A glycine set between two leucines, with no side chain to cover its backbone, marks a surface loop of the target, a bacterial cytochrome c biogenesis protein. Near it lie a strand and several aromatic side chains. The binder is a 63-residue miniprotein, and each mutant is made from and compared with the best design so far, called the incumbent. All structures and binding effects described here are computed, not measured.

The target sequence, which may be one domain of the protein, is: MHFNRFKIEVYIPYNFTDKIRELLNSTGVGKVGNYDNCVCVSEVKGVFRPLEGSNPYLGLENKLCEVLENKVEAICNKEDLKMVIEQIKNIHPYDEPLINIIPLIDLEEL

The starting binder, which cannot be placed on the target with confidence, is: QTLYERIAELIEENDDKGLGVSVELEDDGDIVLIMPGFDAEDEDFREFMRELRELVREAEASQ

The predicted pose of the binder on its target:
Amino acid sequence: MHFNRFKIEVYIPYNFTDKIRELLNSTGVGKVGNYDNCVCVSEVKGVFRPLEGSNPYLGLENKLCEVLENKVEAICNKEDLKMVIEQIKNIHPYDEPLINIIPLIDLEEL
Amino acid sequence: QTLYERIAELIEENDDKGLGVSVELEDDGDIVLIMPGFDAEDEDFREFMRELRELVREAEASQ
């Protein structure tokens, strides 16, 4: 099965939401028909515990941390995917950002 | 003074900076750090996190 489009999900601190959306739009991500800047944004509670050997900017080693973040979702064409992910990583504040890539089935194939 | 109380005290001392940080103590004694509105590029937040980490290291080293 070959996929032409992918959903990108990226988790970010609140203050990076506009920056990520603008970056995505600059690459053509979020253009749907006659609309641009098309993203879905949802508020999420991030939960994590930095382990020994981590070098965290955020949280405390071996303590559970809760952080309020945004999940930004957008649709990206296969040919742009690698470039877009690299640019997201370049501006993301975390050294290990959570980025999910989900293949999409075209509606015509249903 | 418990680690939880020391952390809570540090948070209170920085309350005027609007860092969006709190701490909870769970029933089993575990500490949960809660950051509902942090700004990763805020210098006051970064300085607070450095102080917090040092406080925890000192408390745990004295055990």
């Amino acid at each position: 099965m070959h996929f032409n489009r992918f959903k990108i999900e990226v988790y970010i601190p609140y203050n990076f939401t506009d920056k990520i959306r603008e970056l995505l739009n600059s690459t053509g991500v979020g253009k749907v028909g006659n609309y641009d800047n098309c993203v879905c944004v949802s508020e999420v509670k991030g939960v994590f515990r930095p382990l020994e050997g981590s070098n965290p900017y955020l949280g405390l080693e071996n303590k559970l941390c809760e952080v309020l973040e945004n999940k930004v979702e957008a649709i990206c064409n296969k040919e742009d995917l690698k470039m877009v992910i690299e640019q997201i990583k370049n501006i993301h504040p975390y050294d290990e950002p959570l980025i999910n890539i989900i293949p999409l089935i075209d509606l015509e194939e249903l | 003074q418990t680690l939880y109380e020391r952390i809570a005290e540090l948070i209170e001392e920085n309350d005027d900076k609007g860092l969006g940080v709190s701490v909870e103590l769970e029933d089993d004694g575990d500490i949960v750090l809660i950051m509902p509105g942090f700004d990763a590029e805020d210098e006051d937040f970064r300085e607070f996190m450095r102080e917090l980490r040092e406080l925890v290291r000192e408390a745990e080293a004295s055990q």

The first mutant combines Phe38Ile, in a binder loop, with Leu52Phe, in the second helix, and is predicted to bind less tightly than the starting design. Neither molecule settles into a reliable position on the target, so there are no contacts to explain the loss.

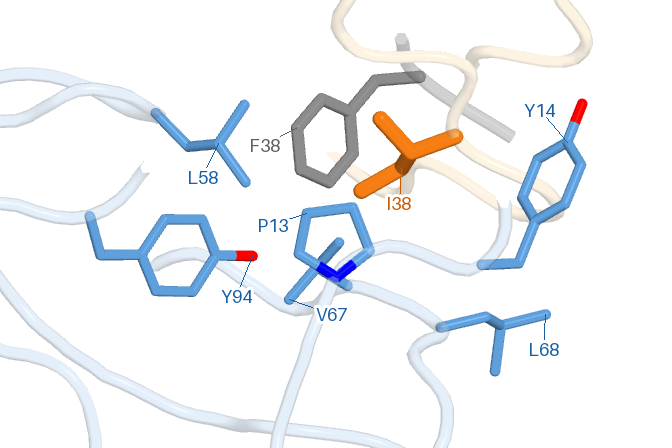
Phe38Ile is shown near target Pro13, Leu58, Val67 and Tyr94, with the old side chain gray, the new one orange and target residues blue. These views use one predicted model apiece and draw its polar contacts as dashes; some don't hold up in repeat predictions, and the text doesn't count them.

Leu52Phe by itself would, on this prediction, also make binding weaker. The larger aromatic side chain is thus unfavorable without any help from the loop mutation, but the placement remains too uncertain to say why.

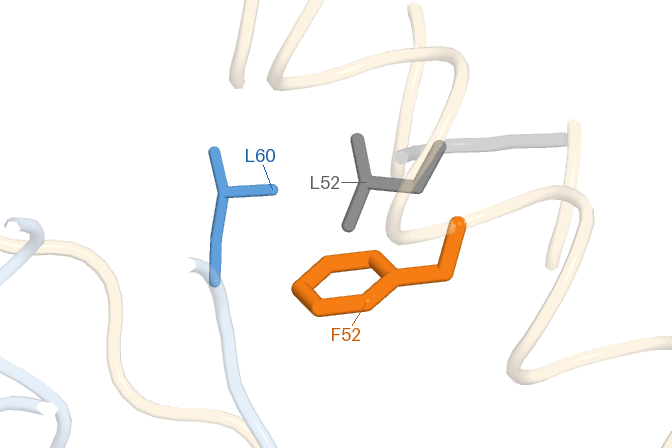
Leu52Phe is shown beside target Leu60.

After the loop mutations Phe38Ser and Glu41Met, predicted affinity is about unchanged. Trading a ring for a small polar group and a negative charge for a hydrophobic chain still produces no trustworthy complex.

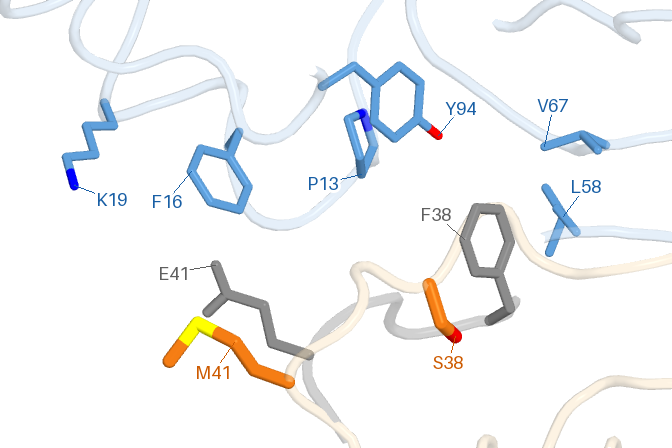
Phe38Ser and Glu41Met are shown with target Pro13, Phe16, Leu58 and Tyr94.

With Val56Leu, in the second helix, the modelled complex is likely looser than the incumbent's. Leucine adds only one carbon, and without a dependable structure its cost is unexplained. The starting design stays.

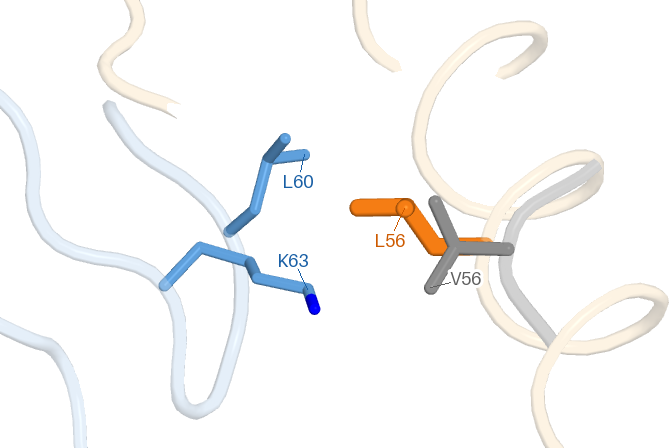
Val56Leu is shown near target Leu60 and Lys63.

Glu41Gln in the loop and Arg53Gln in the second helix are evaluated together, and the computed effect on binding is favorable. The binder now takes a definite position. Its Gln41 lies against target Phe16, while its Gln53 hydrogen bonds to the backbone of target Pro56 and Gly59, the glycine between the leucines. A neutral amide can both donate and accept hydrogen bonds, which plausibly suits exposed backbone. Neither mutation can be credited separately, and both are carried forward.

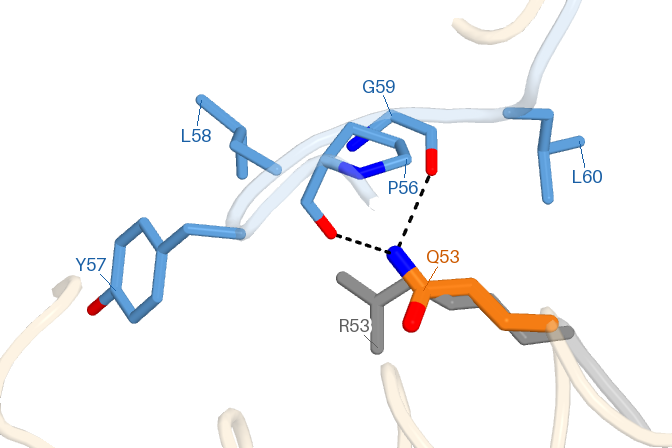
Arg53Gln is shown with the target loop from Pro56 to Leu60.

The Pro36Glu mutant, altered in the binder's second strand, is expected to bind more tightly than the incumbent. Proline touches target Leu68, and glutamate reaches target Tyr14 as well. Elsewhere, binder Leu33 meets target Gly59, binder Gln41 shifts from target Phe16 to Pro93, and the binder loop loses hydrogen bonds to target Asn15 and Tyr57. Proline fits strands poorly, so the gain may come from freeing the backbone as much as from the added contact. Glu36 is kept.

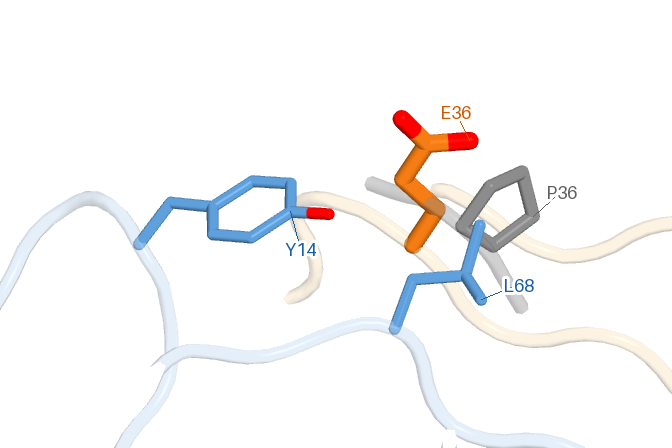
Pro36Glu is shown with target Tyr14 and Leu68.

Ile34Ala with Gln53Trp is predicted to make binding far weaker. In the incumbent, Ile34 on the strand only grazes target Glu66, whereas Gln53 bonds to the target loop's backbone and rests on target Leu60. The mutant can no longer be placed reliably. Bulky tryptophan probably cannot reproduce the amide's bonds, although alanine, a poorer strand former than isoleucine, may share the blame.

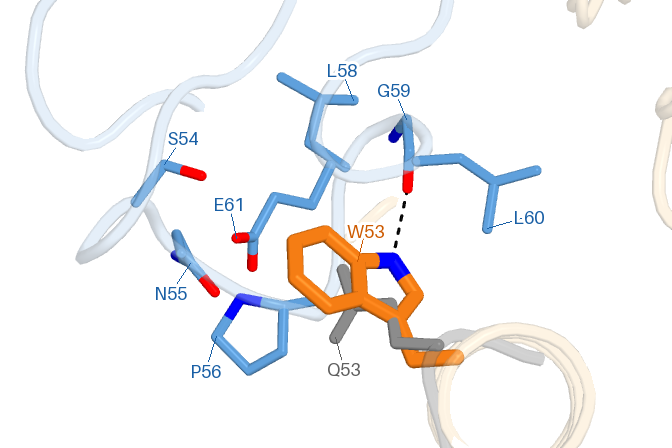
Gln53Trp is shown with target Pro56, Leu58, Gly59 and Leu60.

Predicted affinity after Arg6Gln and Ala40Pro is improved. Binder position 6, in the first helix, has no lasting contact with the target in either form. In the loop, Ala40 touches only target Tyr94, while proline also meets target Pro13 and Pro93. Binder Phe38 gains target Pro13 and binder Gln41 regains target Phe16, though binder Glu36 leaves target Tyr14. Proline may stiffen the loop while offering a nonpolar face to the target's rings, but it is not tested alone. Both mutations enter the incumbent.

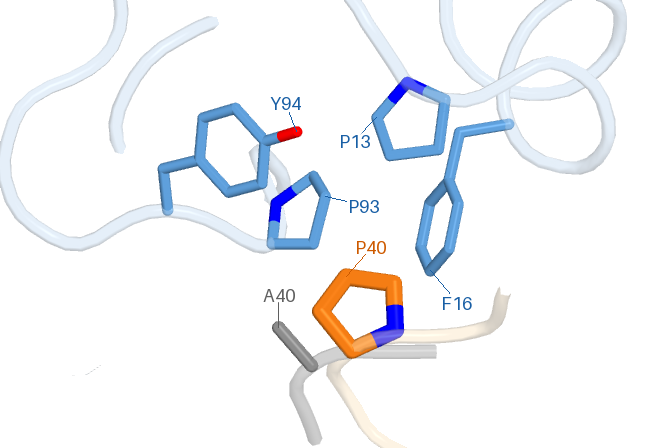
Ala40Pro is shown among target Pro13, Phe16, Pro93 and Tyr94.

The modelled complex bearing Ile34Arg and Met49Leu is likely about as tight as the incumbent's. Arginine turns a marginal contact with target Glu66 into a salt bridge, and binder position 49, in the second helix, moves from target Gly59 to Leu58. The binder loop also recovers its hydrogen bonds to target Asn15 and Tyr57. Surface polar bonds must compete with water, which may explain why they bring no net gain. The pair is not adopted.

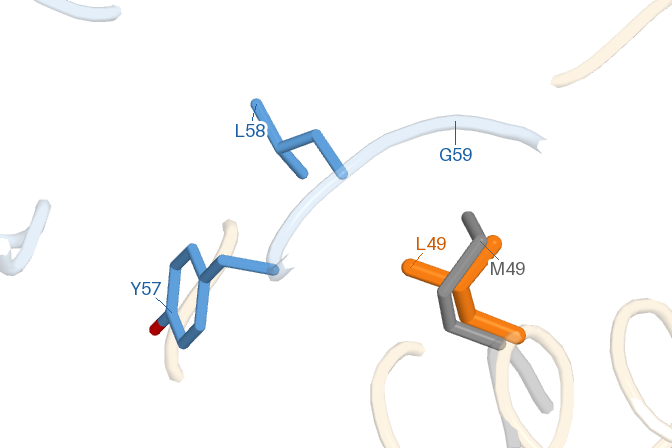
Met49Leu is shown beside target Tyr57, Leu58 and Gly59.

For Leu33Ile with Met35Phe, the computed verdict is unfavorable. These binder positions pair with the target strand through backbone hydrogen bonds, 33 with target Leu64 and Glu66, and 35 with target Glu66 and Leu68. The pairing survives, but the side chains fit differently. Isoleucine keeps target Leu60 and loses Gly59 and Cys65, while phenylalanine adds target Gly59 and Val67 to methionine's contacts. All four side chains are hydrophobic, so shape is the likelier problem.

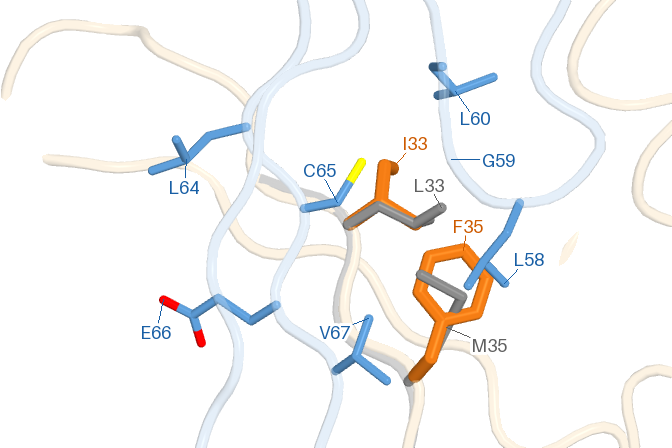
Met35Phe and Leu33Ile are shown with target Leu58, Gly59, Leu60, Cys65 and Val67.

The loop mutant with Phe38Ile and Asp39Gln is predicted to bind about as tightly as the incumbent, which stays. Phenylalanine spans target Pro13, Leu58 and Val67, whereas isoleucine retains only Leu58. Binder position 39 stays at the fringe of target Asn15, and binder Gln41 loses target Phe16. The aromatic ring at 38 seems to be worth less than its reach suggests.

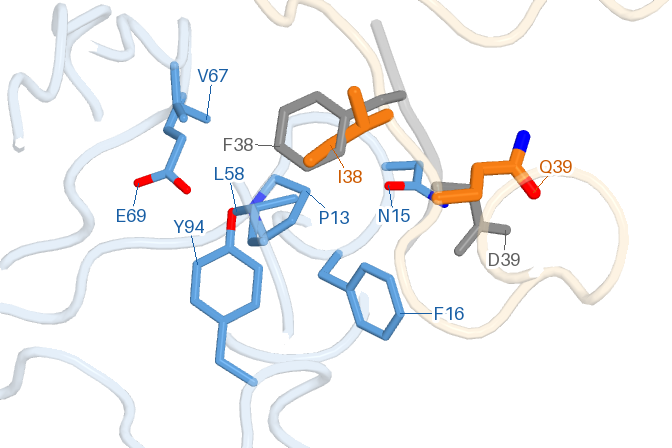
Phe38Ile and Asp39Gln are shown with target Pro13, Asn15, Phe16, Leu58 and Val67.

Asp30Glu and Gln41Arg would, by this calculation, weaken binding. Binder position 30, on the strand, makes no consistent target contact before or after. Arginine keeps target Pro93 and gains a hydrogen bond to the backbone of target His92, but gives up glutamine's contact with target Phe16. The new bond may not repay the cost of bringing a long, charged side chain to this largely nonpolar patch.

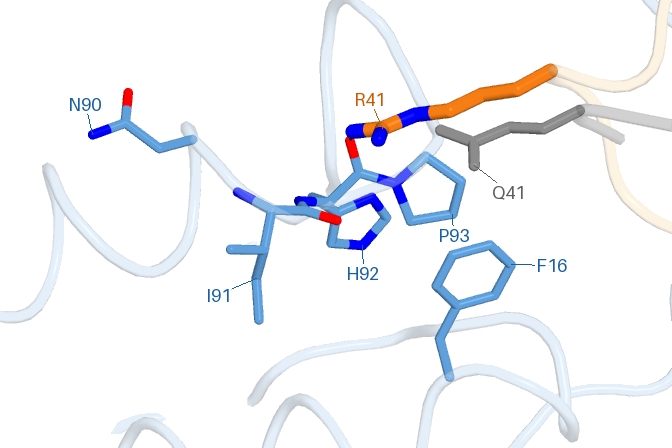
Gln41Arg is shown near target Phe16, His92 and Pro93.

After Gln53Val, predicted affinity is reduced. Glutamine's hydrogen bonds to the backbone of target Pro56 and Gly59 disappear, and the short, nonpolar valine merely brushes target Gly59 and Leu60. This single mutation isolates the position and suggests that it needs both reach and a polar tip, a reading that also fits the tryptophan mutant.

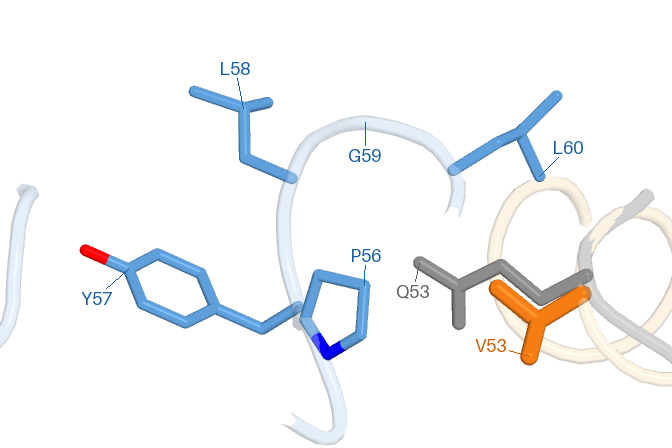
Gln53Val is shown with target Pro56, Gly59 and Leu60.

With Leu33Met and Phe45Val, the computed complex is likely looser than the incumbent's. Methionine preserves leucine's packing and strand pairing, but valine, in the second helix, no longer reaches target Leu58. Binder Phe38 and Met49 also lose target Pro13 and Gly59, respectively, although binder Ile31 gains target Lys63. The missing ring at 45 is the more plausible cause, though the two mutations are not separated.

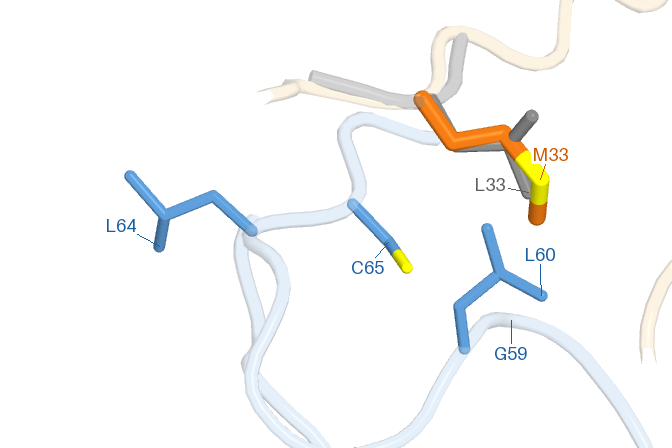
Leu33Met is shown with target Gly59, Leu60, Leu64 and Cys65.

Gln41Phe and Leu52Met are evaluated as a pair, and the predicted effect is strongly unfavorable. Binder position 41 still lies against target Phe16 and Pro93, and binder position 52 against target Leu60. The contacts do not explain so large a loss.

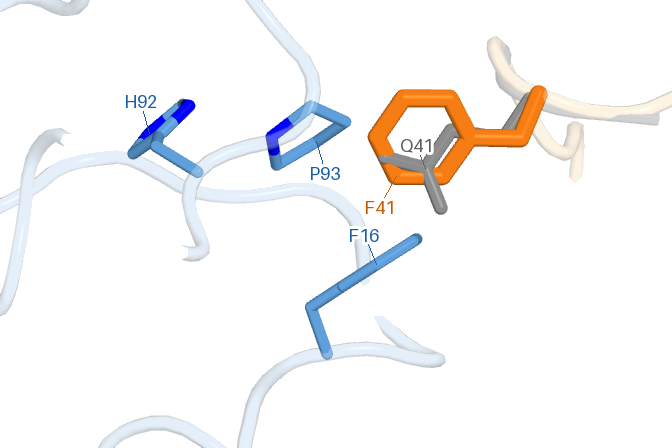
Gln41Phe is shown beside target Phe16, His92 and Pro93.

Binding after the strand mutations Ile31Leu and Glu36Pro is predicted to be worse than the incumbent's. Leucine firms up a faint contact with target Lys63, but proline only skims target Val67 and Leu68, where glutamate rests against Leu68. The adjoining binder loop also loses its contacts with target Pro13 and Phe16. Since removing this proline helps in the earlier single mutant, its return is the likely cause.

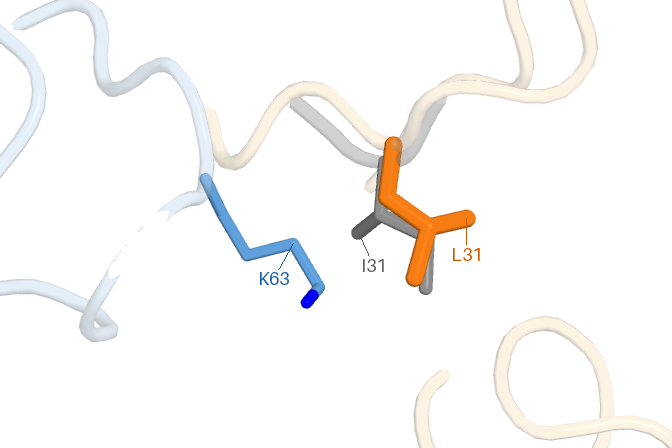
Ile31Leu is shown next to target Lys63.

The Ile7Leu mutant, changed in the first helix, is expected to bind about as tightly as the incumbent. Either isomer scarcely reaches target Leu60, which suggests a peripheral position. Binder Leu52 loses its own contact with that leucine at no evident cost, and the incumbent stands.

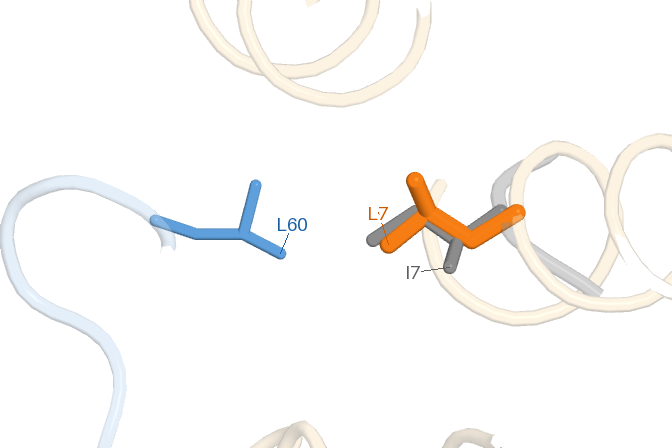
Ile7Leu is shown near target Leu60.

Glu36Lys with Gly37Asn would leave predicted binding much the same. Lysine lies on target Leu68 as glutamate does, so the aliphatic stem may matter more here than the sign of the charge. Asparagine, at the start of the loop, is as marginal to target Tyr14 as glycine is. The backbone of binder Pro40 gains a hydrogen bond to target Tyr57, but neither mutation is kept.

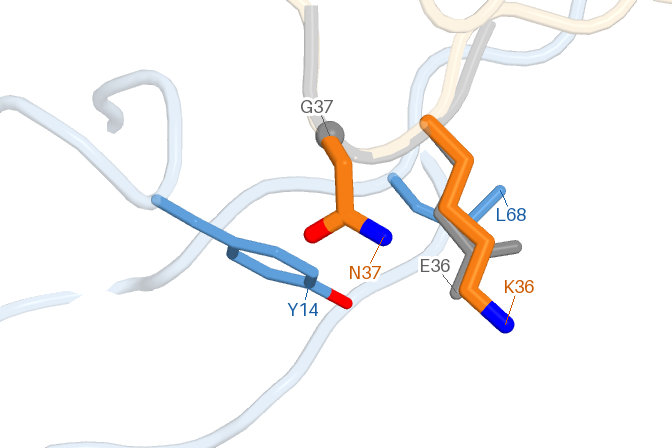
Glu36Lys and Gly37Asn are shown with target Tyr14 and Leu68.

After Gly37Asn and Phe38Pro, predicted affinity is improved. Where glycine hardly meets the target, asparagine now nestles against target Tyr14 and Asn15, hydrogen bonds to their backbone and to the Asn15 side chain, and pairs its own backbone with that of target Leu68. Proline keeps phenylalanine's contacts with target Leu58 and Val67 and exchanges Pro13 for Tyr94. Binder Pro40 moves from target Pro13 to Tyr57, and binder Met35 gains target Gly59. Because the same asparagine does little between binder Lys36 and Phe38, proline may be shaping the loop so that these bonds can form. Both mutations are retained.

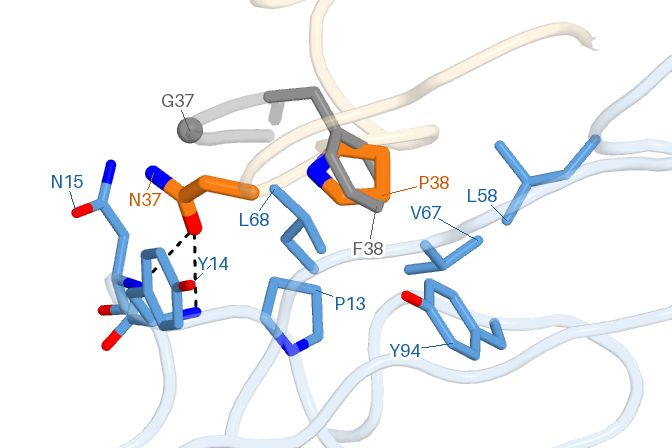
Phe38Pro and Gly37Asn are shown with target Tyr14, Asn15, Leu58, Val67, Leu68 and Tyr94.

This mutant is the best design overall, with a confidently modelled interface and far better predicted binding than the start. It carries Arg6Gln, Pro36Glu, Gly37Asn, Phe38Pro, Ala40Pro, Glu41Gln and Arg53Gln, and its sequence is: QTLYEQIAELIEENDDKGLGVSVELEDDGDIVLIMENPDPQDEDFREFMRELQELVREAEASQ

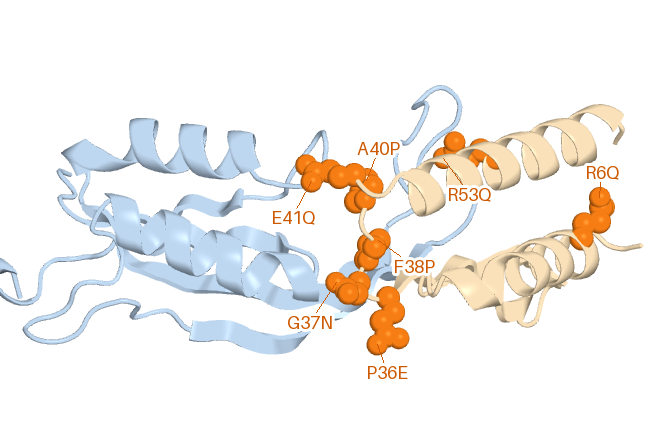
The whole final complex is shown with the target pale blue, the binder pale orange and the side chains that differ from the start as orange spheres.

Against this target, the predictions favor a binder strand that pairs with the backbone of target Leu64, Glu66 and Leu68, with binder Leu33 and Met35 laying their side chains against the target's leucine and glycine loop. Binder position 36 appears to accept a long side chain of either charge. In the binder loop, they favor Asn37 together with Pro38, for hydrogen bonds to target Tyr14 and Asn15, then Pro40 against target Pro93 and Tyr94, and a neutral Gln41 beside target Phe16. From the second helix, they favor hydrophobic cover of target Leu58 by Phe45 and of target Leu60 by Leu52 and Val56, with the amide of binder Gln53 reaching the backbone of target Pro56 and Gly59.

The predictions disfavor proline at binder position 36, valine at 53, phenylalanine at 52 and leucine at 56. On the less direct evidence of paired mutations, they also argue against tryptophan at 53, arginine or phenylalanine at 41, valine at 45, and isoleucine at 33 combined with phenylalanine at 35.